# Mutations in a minibinder against a Bacteroidetes HU domain-containing protein

The target is the HU domain-containing protein of Bacteroidetes bacterium HGW-Bacteroidetes-17.

Target sequence: MSLLYKVSAIISHFDPVQKTRYIARPCNRTIIDTDQMSRIIAERSTLSRADIAATLYAFEELIPELLLQNYSLHLKPLGIFSLSFKSKTEDDAEKVNAGSISEIKLQFRPDTKLKKEINKAKLQKG

Starting binder sequence: SAERRRRDIARLRRYRREIVRGRRAFRRSRGSDEEGRRIVANAVEMLTSAIEIIDEAIRRLEAELQ

Predicted starting complex, target first:
Amino acid sequence: MSLLYKVSAIISHFDPVQKTRYIARPCNRTIIDTDQMSRIIAERSTLSRADIAATLYAFEELIPELLLQNYSLHLKPLGIFSLSFKSKTEDDAEKVNAGSISEIKLQFRPDTKLKKEINKAKLQKG
Amino acid sequence: SAERRRRDIARLRRYRREIVRGRRAFRRSRGSDEEGRRIVANAVEMLTSAIEIIDEAIRRLEAELQ
Repeated sequence: MSLLYKVSAIISHFDPVQKTRYIARPCNRTIIDTDQMSRIIAERSTLSRADIAATLYAFEELIPELLLQNYSLHLKPLGIFSLSFKSKTEDDAEKVNAGSISEIKLQFRPDTKLKKEINKAKLQKG
Repeated sequence: SAERRRRDIARLRRYRREIVRGRRAFRRSRGSDEEGRRIVANAVEMLTSAIEIIDEAIRRLEAELQ
């Protein structure tokens, strides 16, 4: 099982010597949805696909609900889901309000166990 | 409002029931191979974390109704 890469050319706009350089990029990734994930888990276990899907769909609804109640979610052994945002600066503390806030972002920080599994990746030119 | 909080608690309890049911199913299952066993164990751990977070959320909302 390999993580695939391709060679891509780049040119930096701020490089005074506009020499073409090359970088590896991910390629040929397949997208798996919830139903396909349920099938994969069912194939490797004694669980029914329907039970797995019901559990995963409940999970998908729960995550945003808790995040919007001002929780960060440490879902072991996966990692931590949290919300962050950008704020413009104001001259006075009293001027800071919800209008100063923009760009709410979803953040994910993997646990060490997940990082170790990912670091076992074999790389292959695709 | 108190009515919104009661609706939020009811919704969280519904999610909790589904996740407990899912964890029970995973705990009863057997992985077909080493990777399957690892998947099942990780899922049980993750679903347990979710239940703990839901319980804290319910406790907080119930305290706010006092």

All structures and binding changes described here are computational predictions, not experimental observations.

## Ile39Leu/Asn42Asp

In the Ile39Leu/Asn42Asp variant, the predicted interaction is weaker than in the starting design, which serves as the template until a variant improves on it. In the binder's second helix, Leu39 still rests against target Ile41, and Asp42 turns a hydrogen bond with target Lys113 into a salt bridge. However, binder loop residues Ser32 and Asp33 lose contacts with the target's Arg44–Ser45 segment, which may outweigh the new charge pair.

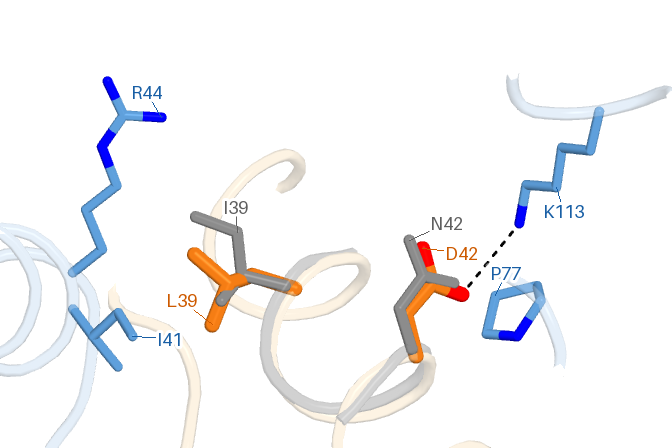
Ile39Leu/Asn42Asp, with old side chains in gray, new ones in orange, and target Ile41, Arg44, Pro77 and Lys113 in blue. In every panel, a dashed line is a polar contact in that particular model; the discussion ignores those that don't recur across predictions.

## Ser49Asp/Arg60Met

As a variant of the template, Ser49Asp/Arg60Met is predicted to be a weaker binder. On the second helix, Asp49 keeps serine's hydrogen bond to the backbone of target Lys76 and adds a salt bridge to its side chain, while Met60 largely gives up arginine's contact with target Tyr71. Placing a carboxylate beside the nonpolar target Leu75 may be costly, but neither mutation is tested alone.

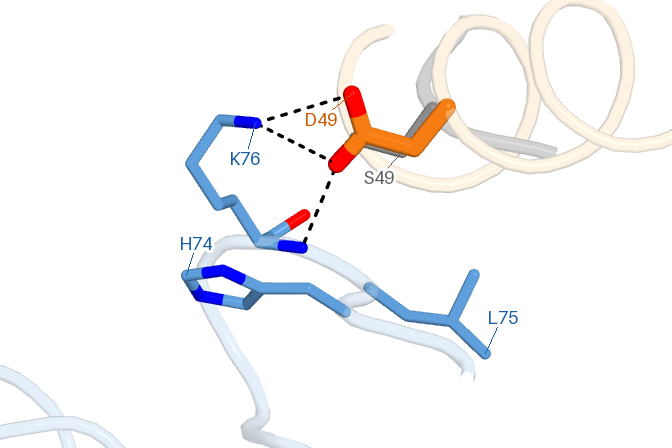
Ser49Asp with target His74, Leu75 and Lys76.

## Arg30Leu/Gly31Tyr

The Arg30Leu/Gly31Tyr change seems to hurt predicted binding badly. In the binder's loop, Leu30 retains the backbone hydrogen bonds to target Thr46, and Tyr31, like glycine, only grazes target Arg44 and Ser45. Binder Ser32 loses its hydrogen bond to the target Ser45 backbone. These modest differences hardly account for the loss; the loop may need a conformation that glycine adopts more easily.

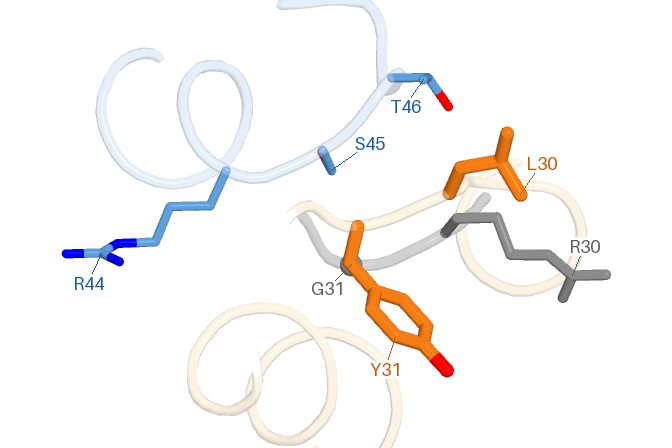
Arg30Leu/Gly31Tyr with target Arg44, Ser45 and Thr46.

## Ser29Lys/Arg60Lys

In the Ser29Lys/Arg60Lys variant, the modelled interaction is greatly weakened. In the template, loop residue Ser29 lies against target Leu47, and Arg60 of the second helix against target Tyr71. The variant cannot be placed reliably on the target, so there are no new contacts to show whether one lysine or both are responsible.

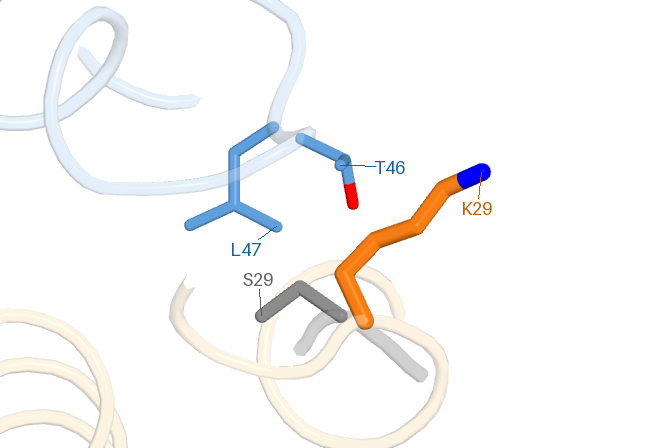
Ser29Lys with target Thr46 and Leu47.

## Ala25Met/Ser32Trp

Ala25Met/Ser32Trp is expected to bind more weakly than the template. Met25, on the first helix, reaches target Leu47, Asp51 and Ile52, where alanine made little contact. Trp32 lies across target Arg44, Ser45 and Leu47 but lacks serine's hydrogen bonds to the target backbone. Binder Arg30 also loses its bonds to target Thr46, and binder Ile39 leaves target Ile41. Added bulk appears to be a poor exchange for the loop's hydrogen bonds.

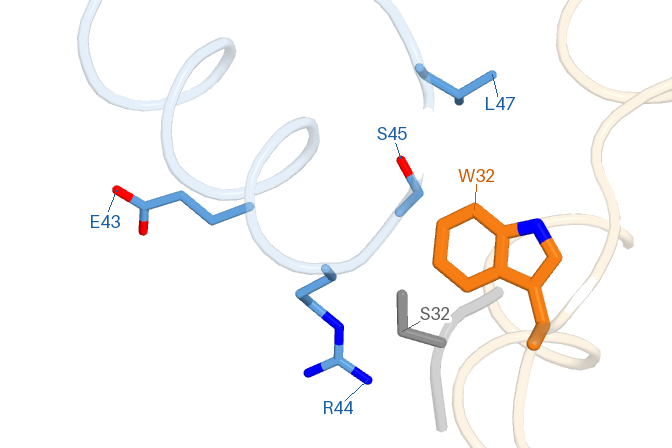
Ser32Trp with target Glu43, Arg44, Ser45 and Leu47.

## Gly22Met/Ile53Leu

The Gly22Met/Ile53Leu change seems to reduce computed binding sharply. Met22 extends from the first helix to target Asp51 and Thr55, while Leu53 on the second keeps target Leu73 but loses target Leu66. Binder Ile19 separates from target Phe59, and binder Ser32 loses its bond to target Ser45. One possibility is that methionine crowds a place where glycine lets the helix approach closely.

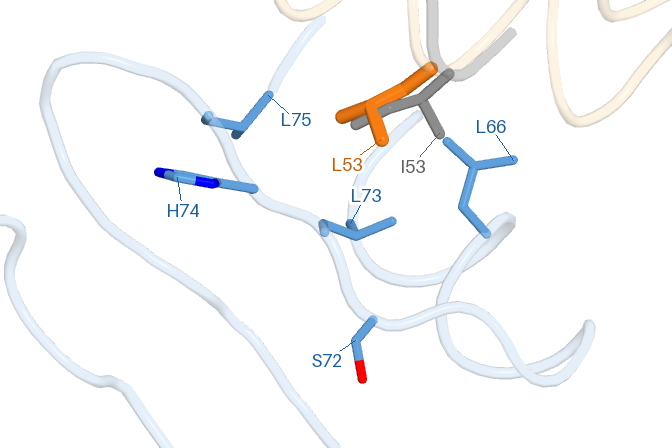
Ile53Leu with target Leu66, Leu73 and Leu75.

## Tyr15Met/Phe26Val

In the Tyr15Met/Phe26Val variant, the predicted interaction is much weaker. Both mutations remove aromatic rings from the first helix. Met15 meets the same target residues as tyrosine, namely Glu61, Leu62 and Glu65, whereas Val26 keeps target Leu47 but no longer reaches target Ile41. The smaller side chains probably cover these surfaces less fully, although their separate effects are unknown.

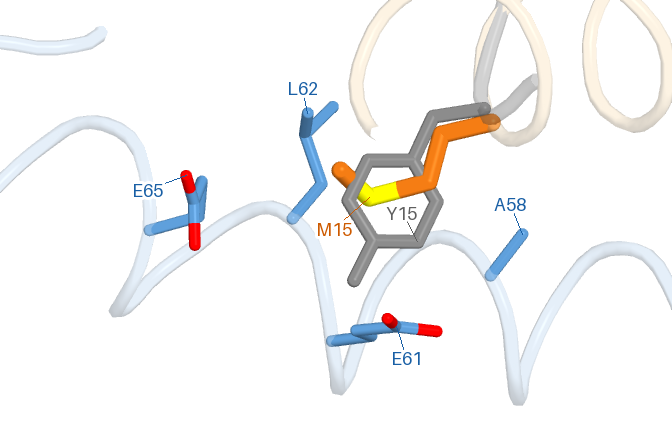
Tyr15Met with target Ala58, Glu61, Leu62 and Glu65.

## Arg30His/Leu61Ser

Arg30His/Leu61Ser is predicted to bind about as well as the template, which is retained. His30 makes the same hydrogen bonds to target Thr46 as arginine, consistent with bonds that use the binder's main chain. Near the end of the second helix, Ser61 gives up only a marginal contact with target Gln69. Binder Arg60 also leaves target Tyr71, without evident cost.

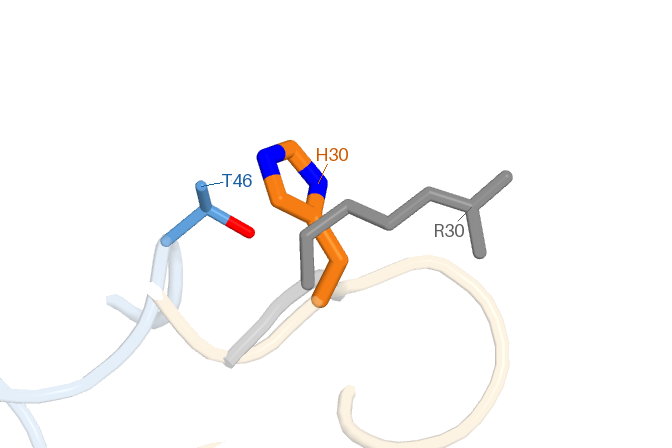
Arg30His with target Thr46.

## Ser32Lys/Asn42Asp

The Ser32Lys/Asn42Asp change seems to help predicted binding, and this variant becomes the template. Lys32 preserves the loop's hydrogen bonds to the backbones of target Arg44 and Ser45 and adds packing against the latter. Asp42 stays against target Pro77 and again pairs with target Lys113. Because Asn42Asp also occurs in the poorer Ile39Leu/Asn42Asp variant, that salt bridge does not guarantee a gain; adding Lys32, keeping Ile39, or both may make the difference.

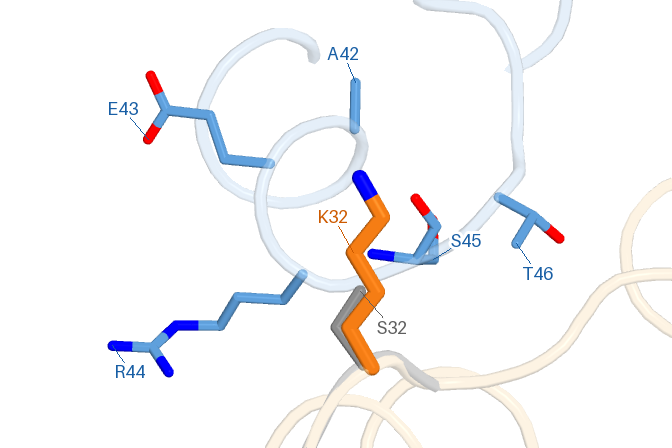
Ser32Lys with target residues Ala42 through Thr46.

## Ala25Glu/Arg38Lys

In the Ala25Glu/Arg38Lys variant, the modelled interaction is roughly preserved, and the template stays the same. Glu25 brings a negative charge near target Asp51, which alanine only brushed. Binder position 38 has no stable target contact with either side chain. Binder Phe26 gains target Thr55 as binder Ala50 loses target Phe59, so any repulsion appears small or offset.

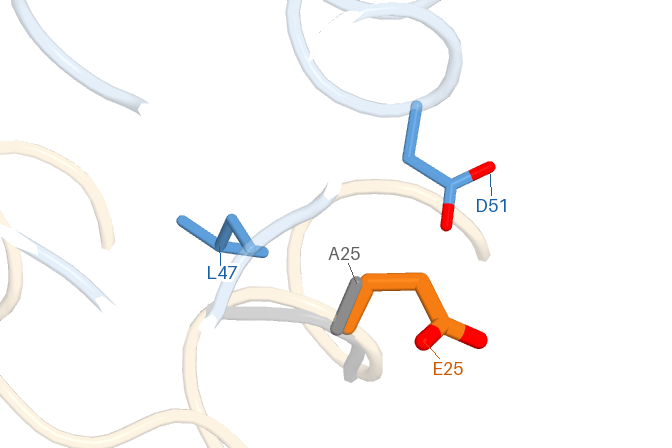
Ala25Glu with target Leu47 and Asp51.

## Ile54Lys/Arg60Lys

Relative to the template, Ile54Lys/Arg60Lys is predicted to be a far weaker binder. On the second helix, Lys54 takes isoleucine's place against target Leu62, and Lys60 scarcely reaches target Tyr71. Drawing a charged side chain out of water onto a leucine is a likely penalty. Arg60Lys may contribute too, since it also appears in the much poorer Ser29Lys/Arg60Lys variant.

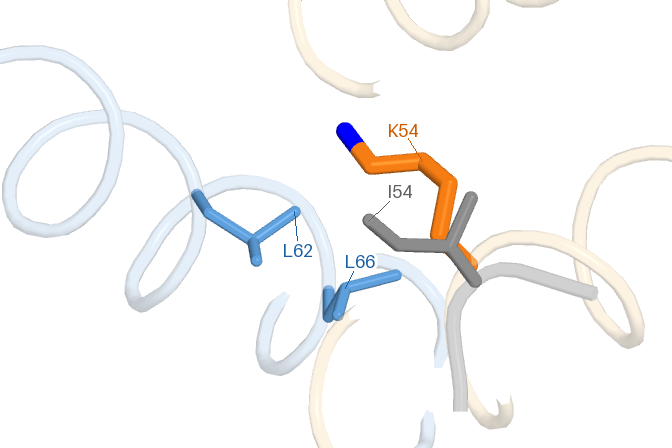
Ile54Lys with target Leu62 and Leu66.

## Ser29Thr/Met46Val

The Ser29Thr/Met46Val change seems to hurt computed binding severely. Thr29 forms new hydrogen bonds to target Thr46, but those from binder Arg30 disappear. On the second helix, Val46 keeps target Phe59 and Leu78 while trading target Leu75 for Pro77. A short, branched valine may fill this hydrophobic site poorly, and the altered loop bonding could add to the loss.

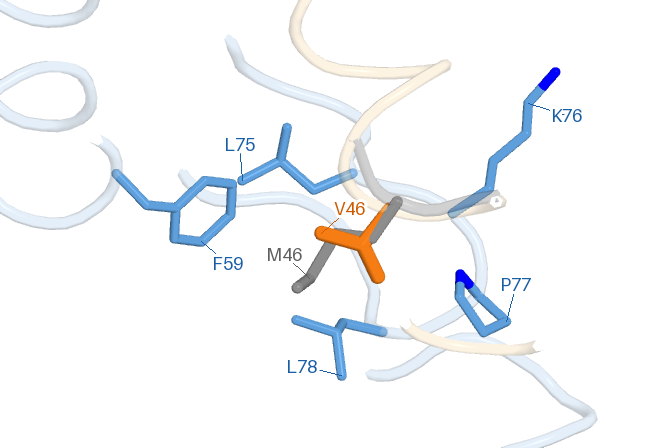
Met46Val with target Phe59, Leu75, Lys76, Pro77 and Leu78.

## Gly36Glu/Ala57Val

In the Gly36Glu/Ala57Val variant, the predicted interaction is greatly weakened. In the template's second helix, Gly36 skims target Arg44 and Ala57 sits against target Tyr71. Larger side chains might not fit at these sites, but the variant has no dependable binding geometry against which to check that idea.

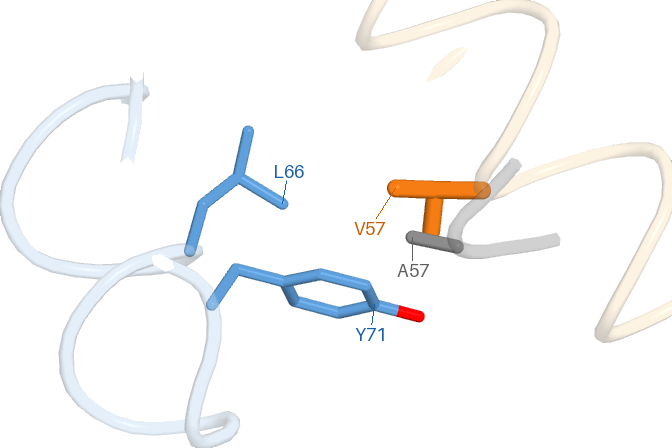
Ala57Val with target Leu66 and Tyr71.

## Met46Leu/Ile53Val

Met46Leu/Ile53Val is expected to bind about as effectively as the template and is not carried forward. Like methionine, Leu46 touches target Phe59, Leu75 and Leu78 and makes a main-chain hydrogen bond with target Lys76. Val53 keeps target Leu66 but loses Leu73, and binder Leu47 leaves target Phe59. Leucine seems long enough to stand in for methionine here.

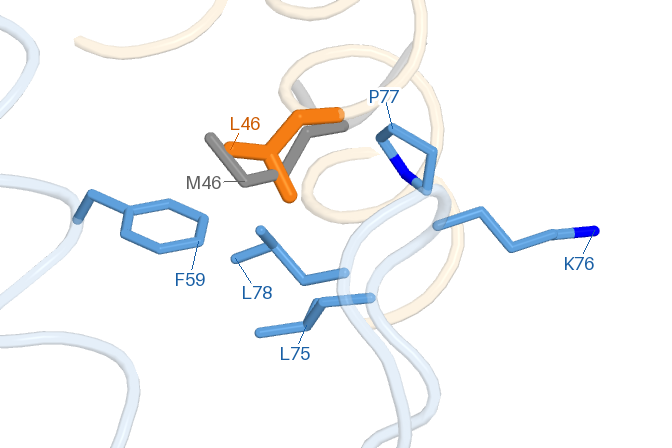
Met46Leu with target Phe59 and residues Leu75 through Leu78.

## Ala25Gln/Ser49Glu

The Ala25Gln/Ser49Glu change seems to lower predicted affinity markedly. Gln25 gains packing and a hydrogen bond with target Asp51. Glu49 leans on target Lys76 but loses serine's hydrogen bond to that residue's backbone, along with its contact with target Leu75. Both variants with an acid at binder position 49 fare poorly, suggesting that a small, neutral hydrogen-bond donor suits the site.

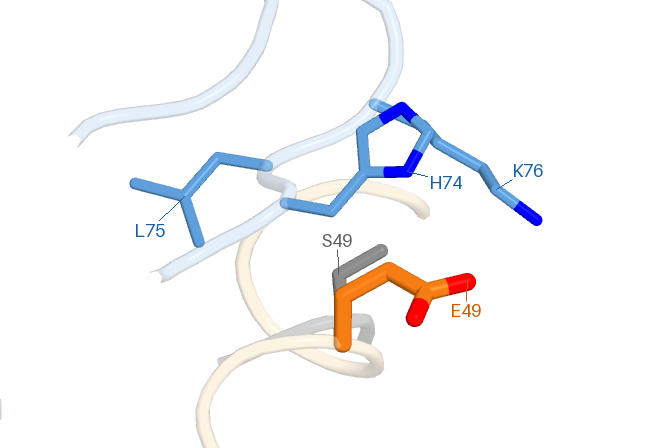
Ser49Glu with target His74, Leu75 and Lys76.

## Leu47Met/Glu56Met

In the Leu47Met/Glu56Met variant, the modelled interaction is strengthened, and both second-helix mutations join the template. Met47 meets target Thr55 and Phe59, as leucine did. Met56 settles against target Tyr71, which glutamate hardly reached. Methionine's flexible, sulfur-containing side chain suits aromatic rings, making this new contact a plausible source of the gain, though a better fit by Met47 is also possible.

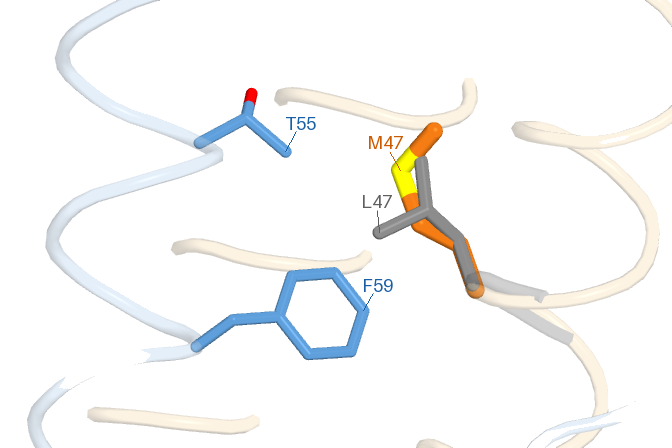
Leu47Met with target Thr55 and Phe59.

## Asp8Thr/Glu18Val

Asp8Thr/Glu18Val is predicted to bind about as well as the new template and is not adopted. On the first helix, Thr8 removes a negative charge close to target Glu65, and Val18 contacts target Ala54 and Ala58, where glutamate only grazed the latter. Both changes look chemically favorable, so the contacts do not explain the absence of a gain.

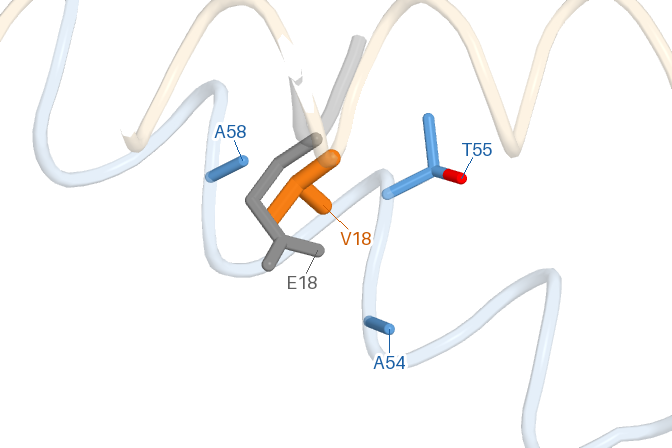
Glu18Val with target Ala54, Thr55 and Ala58.

## Met46Leu/Ile53Leu

The Met46Leu/Ile53Leu change seems to do little to computed binding, leaving the template in place. Leu46 keeps target Phe59 and Leu75 and exchanges packing with target Leu78 for Lys76. Leu53 adds target Leu75 to the existing Leu73 contact. This tolerance of Leu53 points toward Gly22Met as the problem in Gly22Met/Ile53Leu, although the templates differ.

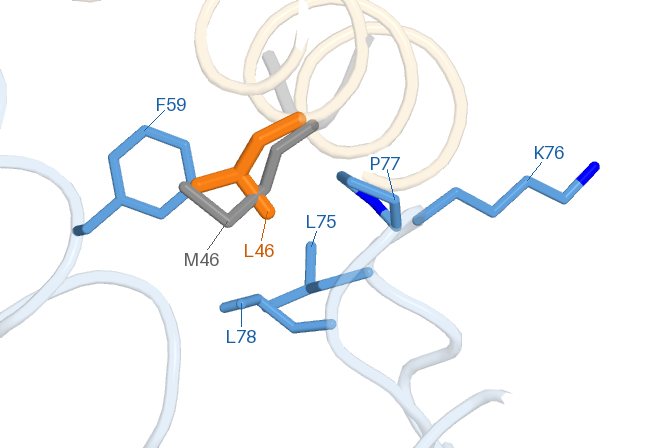
Met46Leu with target Phe59, Leu75, Lys76, Pro77 and Leu78.

## Glu35Arg/Ile54Lys

In the Glu35Arg/Ile54Lys variant, the predicted interaction is far weaker. No reliable complex emerges, so interpretation rests on the template, whose second helix sets Glu35 against target Arg44 and Ile54 against target Leu62. Arg35 would bring two positive charges together, and Lys54 would again put a charge on a hydrophobic surface. Either could disrupt the interface.

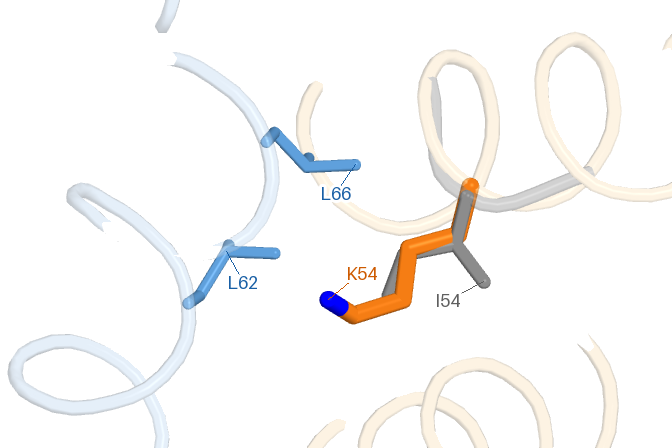
Ile54Lys with target Leu62 and Leu66.

## Ser32Lys/Asn42Asp/Leu47Met/Glu56Met

The best design overall carries Ser32Lys/Asn42Asp/Leu47Met/Glu56Met. It is predicted to bind better than the starting design, with a confidently modelled interface.

Final binder sequence: SAERRRRDIARLRRYRREIVRGRRAFRRSRGKDEEGRRIVADAVEMMTSAIEIIDMAIRRLEAELQ

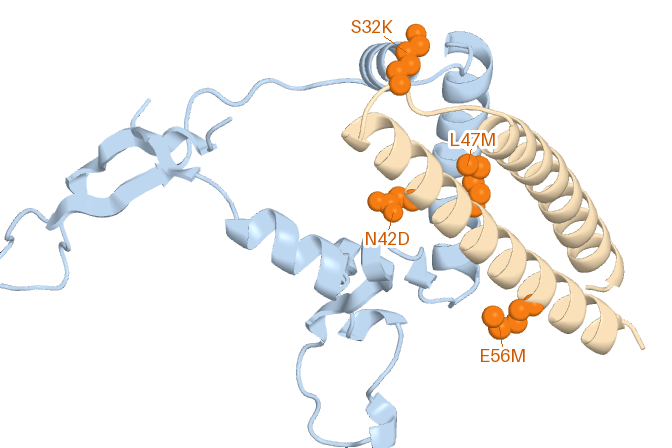
The final complex, with the target in pale blue, the binder in pale orange and the Ser32Lys/Asn42Asp/Leu47Met/Glu56Met side chains as orange spheres.

The predictions favor a nonpolar face on the binder's second helix. Met46, Met47, Ala50, Ile53 and Ile54 cover target Phe59, Leu62, Leu73, Leu75 and Leu78, while binder Met56, Ala57 and Arg60 surround target Tyr71. Leucine is tolerated at binder position 46, as is leucine or valine at 53. On the first helix, aromatic side chains appear preferred, with Tyr15 over target Glu61, Leu62 and Glu65, and Phe26 over target Leu47 and Thr55. Binder Arg11 adds a salt bridge to target Glu65.

The predictions also favor hydrogen bonds to the target's backbone: from binder loop positions 30 and 32 to target Thr46 and Arg44, and from binder Met46 and Ser49 to target Lys76. Arginine or histidine serves at position 30, and lysine at 32. Binder Asp42 rests on target Pro77, although its salt bridge to target Lys113 is absent from the final model.

Because all mutations come in pairs, the features to avoid are inferred. The predictions disfavor variants with lysine at binder positions 54 or 60, an acid at 49, valine at 46, tryptophan at 32, or larger residues in place of Gly22, Ser29, Gly31, Gly36 or Ala57. They favor added packing that leaves the main-chain pairing and the nonpolar face intact.